Q: The target is holo-[acyl-carrier-protein] synthase from Ramlibacter: MWATLPAVVGLGIDLVHIPRIEESLRAFGDAFATRLFTEREQADARAVPGREAEGFALRFAVKEATIKALSLSDDGVNWREMEVVAGTGGACRLVLHGVARDKARELGVARALVCWSHEGAYAMATVAAVSDTVGSGR

The starting binder is a nanobody: EVQLVESGGGLVQAGESLRLSCAASGSIPKPHYMGWYRQPPGKQREGVAAIFIGGPTIYAESVKGRFAISKANAKNTVYLQMNSLRPEDTAVYYCKVSTRTGRYWGQGTQVTVSS

Folding the sequences together gives this model.
Amino acid sequence: MWATLPAVVGLGIDLVHIPRIEESLRAFGDAFATRLFTEREQADARAVPGREAEGFALRFAVKEATIKALSLSDDGVNWREMEVVAGTGGACRLVLHGVARDKARELGVARALVCWSHEGAYAMATVAAVSDTVGSGR
Amino acid sequence: EVQLVESGGGLVQAGESLRLSCAASGSIPKPHYMGWYRQPPGKQREGVAAIFIGGPTIYAESVKGRFAISKANAKNTVYLQMNSLRPEDTAVYYCKVSTRTGRYWGQGTQVTVSS
Repeated sequence: MWATLPAVVGLGIDLVHIPRIEESLRAFGDAFATRLFTEREQADARAVPGREAEGFALRFAVKEATIKALSLSDDGVNWREMEVVAGTGGACRLVLHGVARDKARELGVARALVCWSHEGAYAMATVAAVSDTVGSGR
Repeated sequence: EVQLVESGGGLVQAGESLRLSCAASGSIPKPHYMGWYRQPPGKQREGVAAIFIGGPTIYAESVKGRFAISKANAKNTVYLQMNSLRPEDTAVYYCKVSTRTGRYWGQGTQVTVSS
């Protein structure tokens, strides 16, 4: 073979209706926010006044997409362990902690690539789990 | 049209338990959210517990450790187990189910906790 390319070993997408996140924030307040999001994620989601529900919905979509990309079970994953970190230029990255990180390592995932967007009442995210080497089970 | 029907409410003494059930009269395609809300006398409706499908359960701080939400997929039913009940848990309890295209509410069931 003339080149070794990283392989996508998992892929997830999720679409989130922003008003549902807004309703959850209204109904449960900090219980919703602290159960699913780290302190950094909450601060970042609230950084633009008046668009907090959108910020939370985008991060919610990333976490859902991550669960799909890594085939995580509801029982085995603390959602705060799939931490979304805002970057420059509207980019974001995914930092895995604890059990989520251990599971990714077992699957041979070297990094996760994240893309997100919103339009109208919807937030969407995709997550690609990428290995170090082609054909590695690690 | 799908209707949600709550049952299991009633009058109990403080410290006792109740289990609320919420059953759909028809098929609800691919629910994303199932939750319990309550409206105490003279107060606004507040969230109690929720399941985000594919995600965690969430509880209001006032009920955490005492209440447990669960679902029975085969029966299309969501439950609220309420332990160590207090007089301040007195309220009308409503279930809610949301899908991508719709929201469904029950008519409510009364829970009254005497001291």

Where do they meet?

A: The site includes a hydrophobic helical patch around the target's Phe28, Phe32, Leu36 and Phe60, along with its charged Asp14, Arg20, Glu23 and Glu64. The nanobody's CDR2 loop covers the patch with Ala50, Phe52, Pro56 and Ile58, and Lys96 in CDR3 forms a salt bridge with target Glu23. Numbering is sequential along each chain, not by an antibody scheme. All structures and outcomes here are computed, not measured.

Q: The first round is R103N, in CDR3. What happens?

A: Predicted binding is unchanged. Arg103 only grazes the target's His17, Pro19 and Glu23, while Asn103 hydrogen-bonds to Glu23, to no evident benefit. The starting sequence remains the template, meaning the best design so far, on which each round builds.

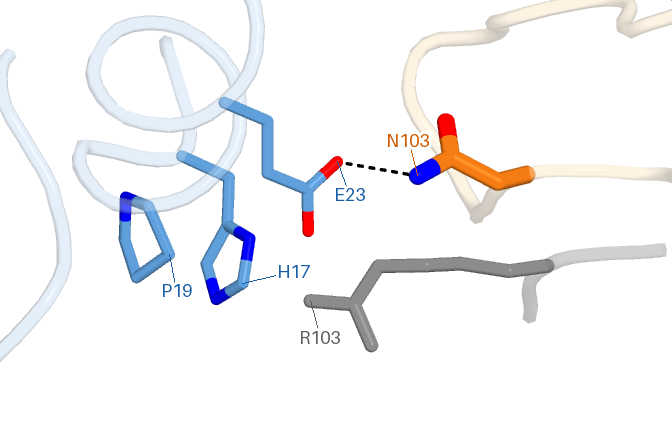
R103N beside target His17, Pro19 and Glu23, with the old side chain gray, the new one orange and target residues blue. Dashes in these pictures mark polar contacts in a single prediction; the description keeps to bonds found in a majority of the models.

Q: What about Y33W, in CDR1?

A: It leaves predicted binding about the same. Tyr33 just brushes the target's Phe28, and the larger tryptophan rests against both Ser24 and Phe28. The extra contact brings no advantage, and the mutation is dropped.

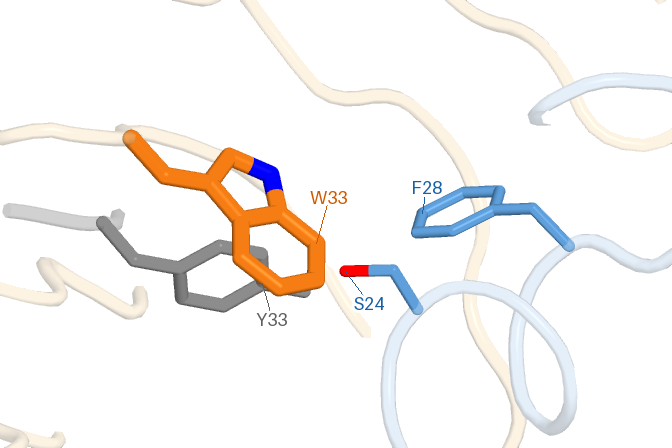
Y33W with target Ser24 and Phe28.

Q: And R100Q, in CDR3?

A: Predicted binding holds level, so the template stays. Arg100 has no stable partner here, whereas glutamine hydrogen-bonds to the target's Asp14. Binder His32 also gains a hydrogen bond to target Glu64, but binder Arg103 comes near the likewise positive target Arg20, which may offset the gains.

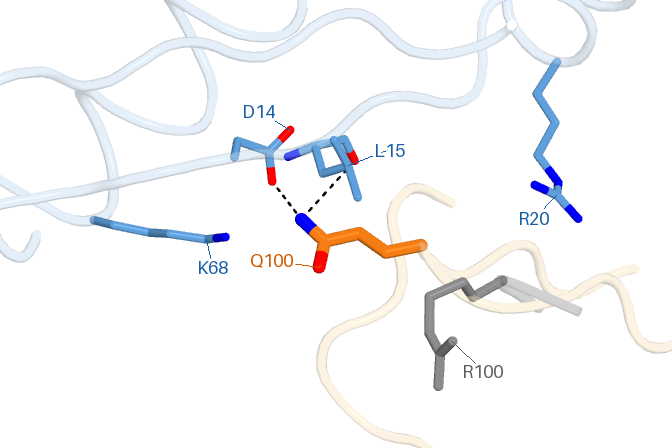
R100Q among target Asp14, Leu15, Arg20 and Lys68.

Q: In CDR2, what does P56V do?

A: There is no real change in predicted binding. Valine lies against the target's Arg35, Leu36 and Trp79 just as proline does, and binder Gly55 adds a backbone hydrogen bond with target Asp74. One compact nonpolar side chain seems able to replace the other. Proline stays.

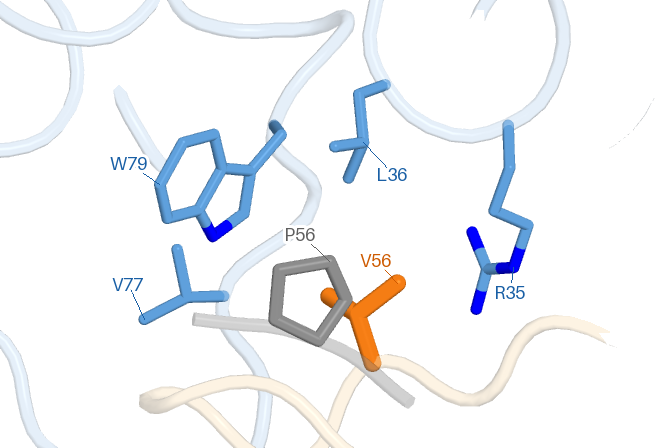
P56V with target Arg35, Leu36 and Trp79.

Q: And P56Y, at the same position?

A: Predicted binding is reduced, and the mutation is discarded. Tyrosine keeps the target's Leu36 and Trp79 but loses Arg35, and a new hydrogen bond from binder Tyr37 to target Glu23 does not compensate. Alongside valine's result, this suggests the spot suits a compact side chain.

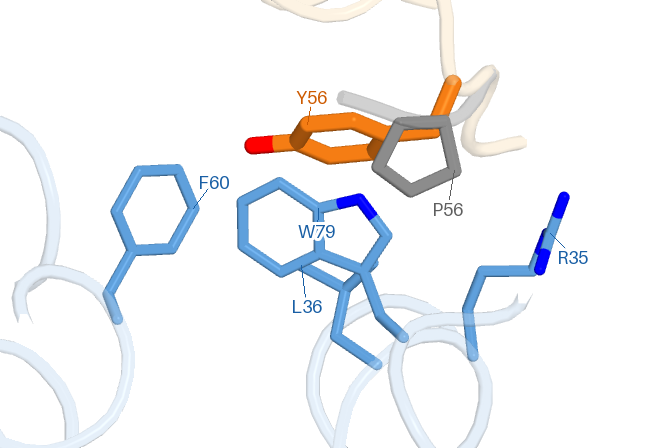
P56Y with target Arg35, Leu36, Phe60 and Trp79.

Q: How does G54W, also in CDR2, fare?

A: It reduces predicted binding, so glycine stays. Gly54 lightly touches the target's Ile67, Asp74 and Trp79. The tryptophan variant cannot be placed reliably on the target, so crowding is a plausible cause, but no contacts confirm it.

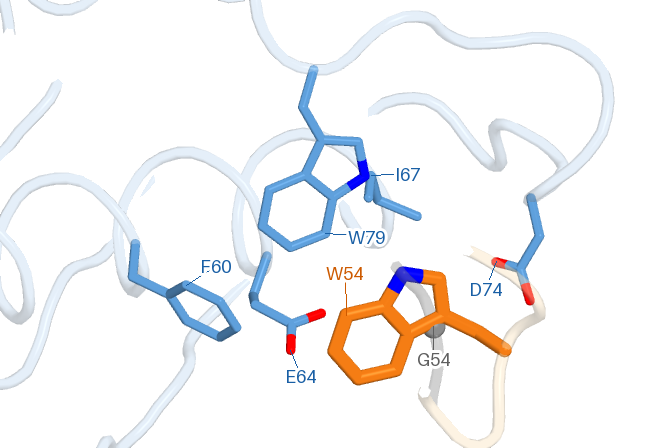
G54W laid onto the earlier design's pose, near target Ile67, Asp74 and Trp79.

Q: Back in CDR1, what comes of Y33F?

A: Predicted binding is unaffected. Without the hydroxyl, the ring loses its faint contact with target Phe28, and the binder's framework residue Tyr37 leaves target Ala27. Position 33 appears indifferent among these aromatic rings, and the template keeps tyrosine.

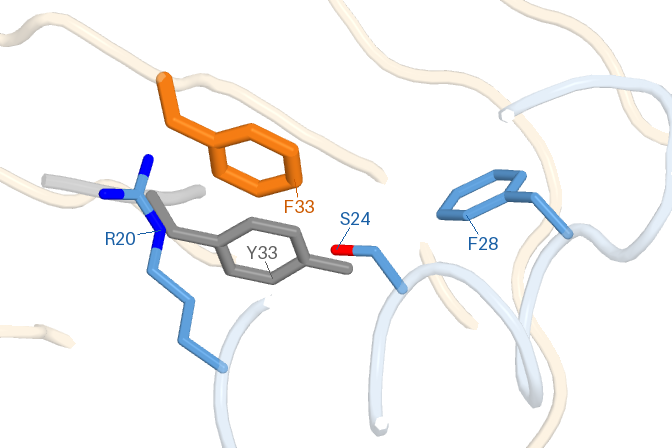
Y33F with target Arg20, Ser24 and Phe28.

Q: What about H32F/I53R/R103N, one mutation in each CDR?

A: Together they improve predicted binding, and this becomes the template. His32 only skims the target's Arg20, whereas Phe32 settles against its hydrophobic Ile21 and Phe60. Ile53 has no lasting contact, but Arg53 forms a salt bridge with target Glu64. Asn103 again hydrogen-bonds to target Glu23. This round alone cannot divide the credit.

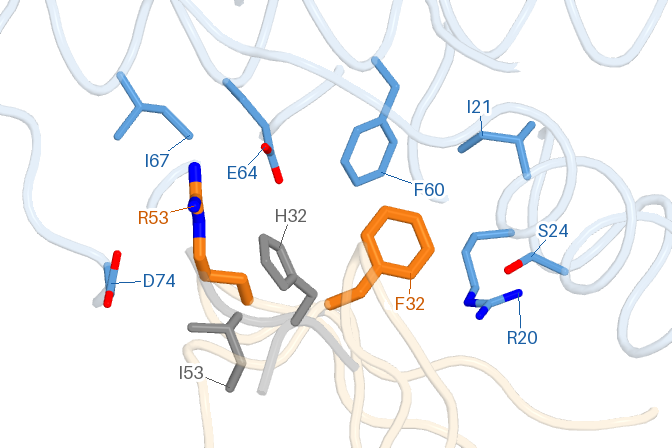
H32F and I53R with target Arg20, Ile21, Phe60 and Glu64.

Q: What if R53I then reverses one of the three?

A: Predicted binding is unchanged, although isoleucine gives up the salt bridge and hardly reaches target Glu64. Since R103N alone is also neutral, the likeliest source of the gain is Phe32 covering nonpolar surface, though H32F is never tested by itself. The template retains Arg53.

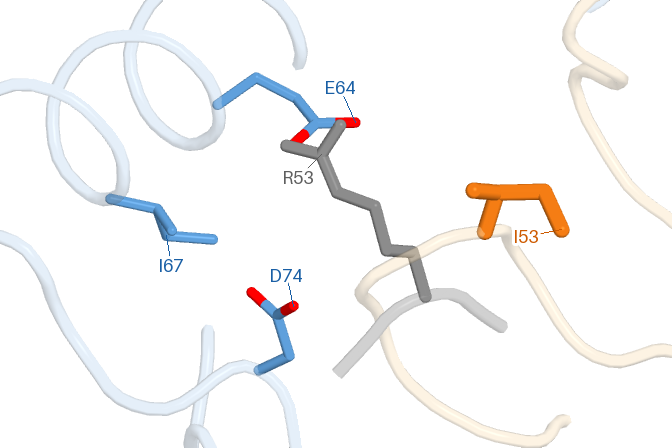
R53I with target Glu64, Ile67 and Asp74.

Q: How does I58F, in CDR2, turn out?

A: Predicted binding is sharply reduced, and the mutation is rejected. Ile58 nestles among the target's Phe28, Ala31, Phe32 and Arg35. With phenylalanine there is no trustworthy model of the complex. A rigid ring is probably too large for that space, however well its hydrophobicity matches.

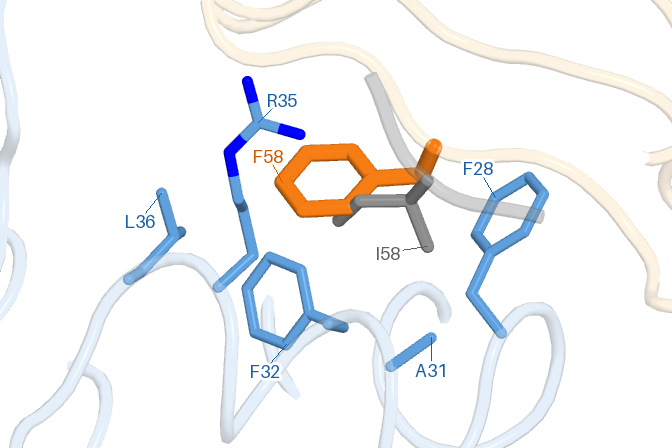
I58F among target Phe28, Ala31, Phe32 and Arg35.

Q: And R100Y, in CDR3?

A: Predicted binding is improved, and Tyr100 joins the template. By this stage Arg100 forms salt bridges with the target's Asp14 and Glu64, and touches Leu15 while hydrogen-bonding to its backbone, but it also sits near the positive Lys68. Tyrosine trades all this for packing against target His17. Relief of repulsion may help, as may ring contact that glutamine could not offer on the earlier template. Salt bridges carry a cost in shedding water, so losing them need not hurt.

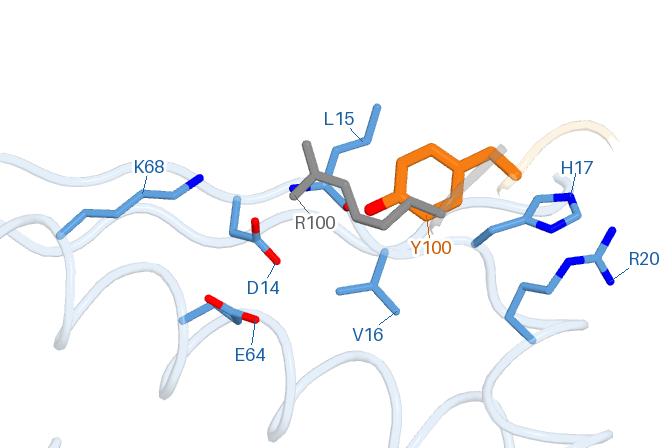
R100Y with target Asp14, Leu15, His17, Glu64 and Lys68.

Q: What does A50W/G54R/G102L do, across CDR2 and CDR3?

A: It greatly reduces predicted binding, and none of it is kept. Trp50 contacts target Phe28, as alanine does. Where Gly54 grazes the target's Glu64 and Trp79, Arg54 pairs with Glu64 and presses on Ile67 and the like-charged Lys68. Leu102 loses glycine's slight touch on target Arg20.

Elsewhere, binder Phe32 comes away from target Arg20 and Ile21, and binder Phe52 from target Ser24, although the binder's Tyr33 and Tyr37 pick up target Arg20 and Glu23. The added bulk may disturb the fit, but no single mutation can be blamed.

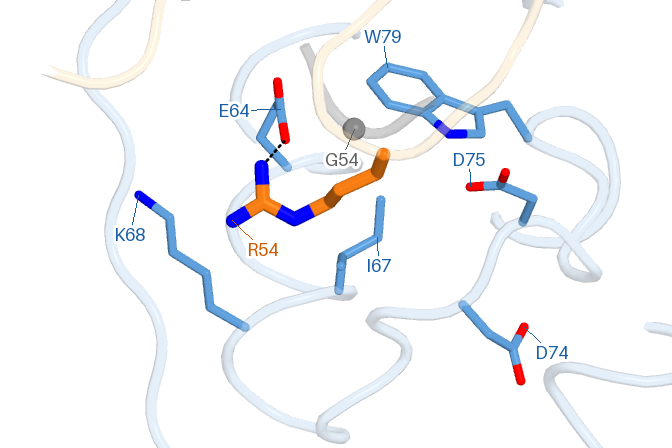
G54R with target Glu64, Ile67, Lys68 and Trp79.

Q: And G54R/G55Y/P56E, all in CDR2?

A: Predicted binding is reduced here too, leaving the template as it is. Arg54 again bridges to the target's Glu64 near Lys68, while lying against Ile67 and Trp79. Tyr55, like glycine, finds no steady partner. Glu56 keeps proline's contacts with target Leu36 and Trp79 and adds a hydrogen bond to the latter, but binder Phe52 loses target Ser24. Every variant replacing Gly54 fares worse, hinting that the loop needs its small size or flexibility, though only G54W isolates the position.

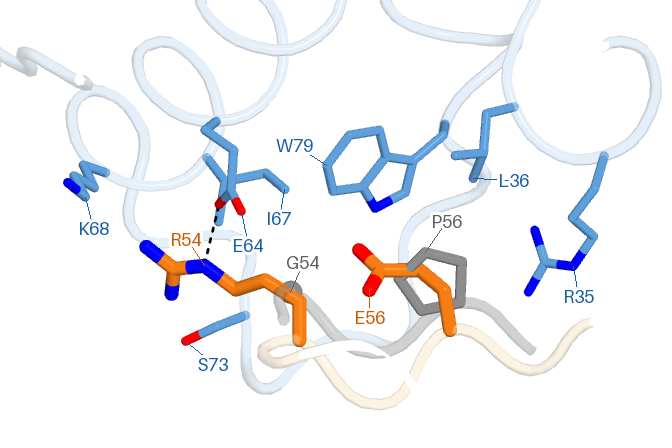
G54R and P56E with target Leu36, Glu64, Lys68 and Trp79.

Q: What happens with I58V?

A: This mutation improves predicted binding and is carried forward. Valine, one carbon smaller, touches the same target residues: Phe28, Ala31, Phe32 and Arg35. Binder Tyr100 also gains contact with target Val16. Given the phenylalanine result, the space is probably tight, and a smaller side chain may let the nanobody seat better.

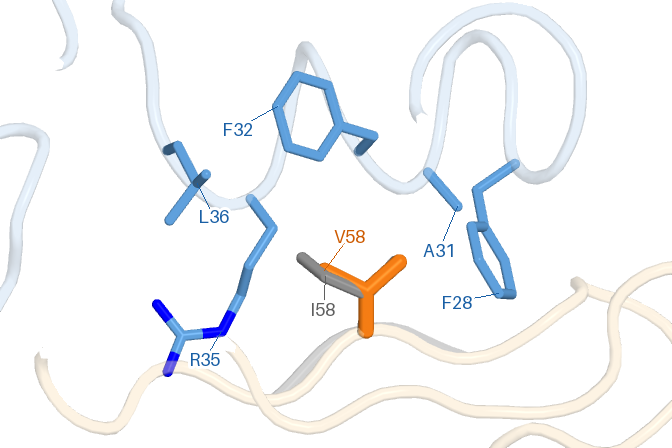
I58V among target Phe28, Ala31, Phe32 and Arg35.

Q: How about R53N?

A: The result is reduced predicted binding, so arginine stays. In this template Arg53 forms salt bridges with the target's Asp14 and Glu64 and hydrogen-bonds to the Leu15 backbone, while asparagine scarcely reaches Glu64 and Trp79. The binder's Ser98 and Asn103 also lose hydrogen bonds to target Glu23, and its Tyr100 leaves target Arg20.

The neutral R53I result comes from a template with Arg100 serving the same acidic residues, so Arg53 may matter more once it inherits that role. The difference between isoleucine and asparagine could also contribute.

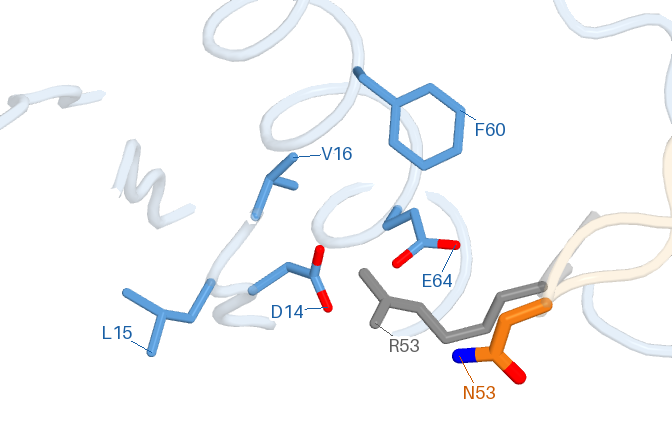
R53N with target Asp14, Leu15 and Glu64.

Q: And T57L, in CDR2?

A: Predicted binding stays where it is, and threonine is retained. Either residue hydrogen-bonds to target Arg35 through its own backbone, which may explain the tolerance. Binder Ser98 loses a hydrogen bond to target Arg20, and binder Tyr100 its contact with target Val16, at no apparent cost.

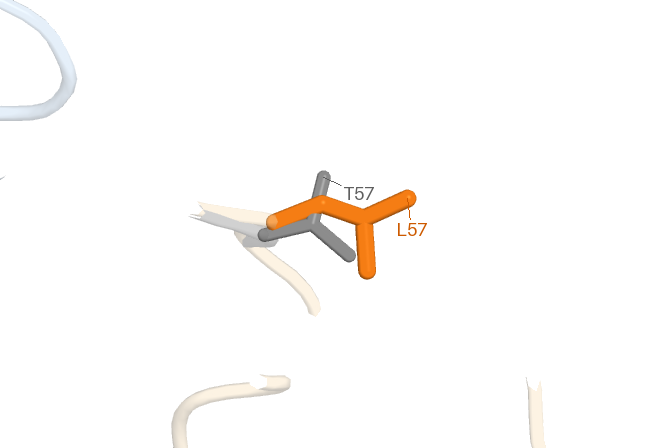
T57L, with no target residue close enough to be drawn.

Q: Which design is best overall?

A: The one carrying H32F/I53R/I58V/R100Y/N103 is confidently modelled, with predicted binding greatly improved over the start: EVQLVESGGGLVQAGESLRLSCAASGSIPKPFYMGWYRQPPGKQREGVAAIFRGGPTVYAESVKGRFAISKANAKNTVYLQMNSLRPEDTAVYYCKVSTYTGNYWGQGTQVTVSS

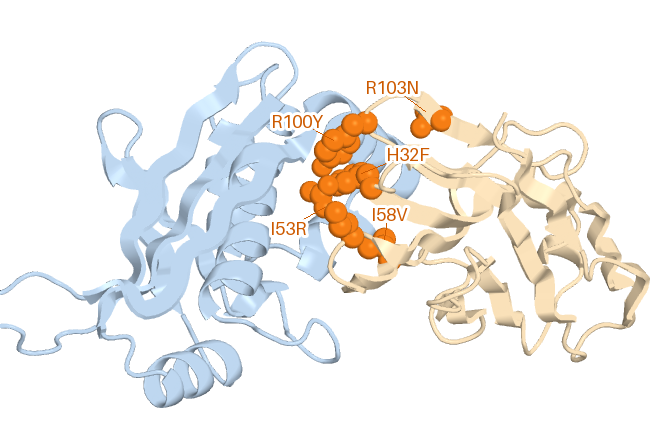
The final complex, with the target pale blue, the binder pale orange and side chains that differ from the start as orange spheres.

Q: So what does this target want from a binder?

A: The predictions favor closely fitted hydrophobic contact. On the binder, that means valine at 58, a compact residue at 56, and Ala50 and Phe52 retained over the target's Phe28 and Phe32. Phenylalanine at binder position 32, against target Ile21 and Phe60, probably helps too.

On the polar side, they favor tyrosine at 100 along the target's Val16, His17 and Arg20, paired with arginine at 53 for its Asp14 and Glu64. The binder's Tyr33, Lys96, Ser98 and Asn103 surround target Glu23, though positions 33 and 103, like 57, tolerate the substitutions tried.

They disfavor aromatic rings at 56 and 58 and large replacements for Gly54. An extra hydrogen bond or salt bridge is not, by itself, a reason to expect tighter binding.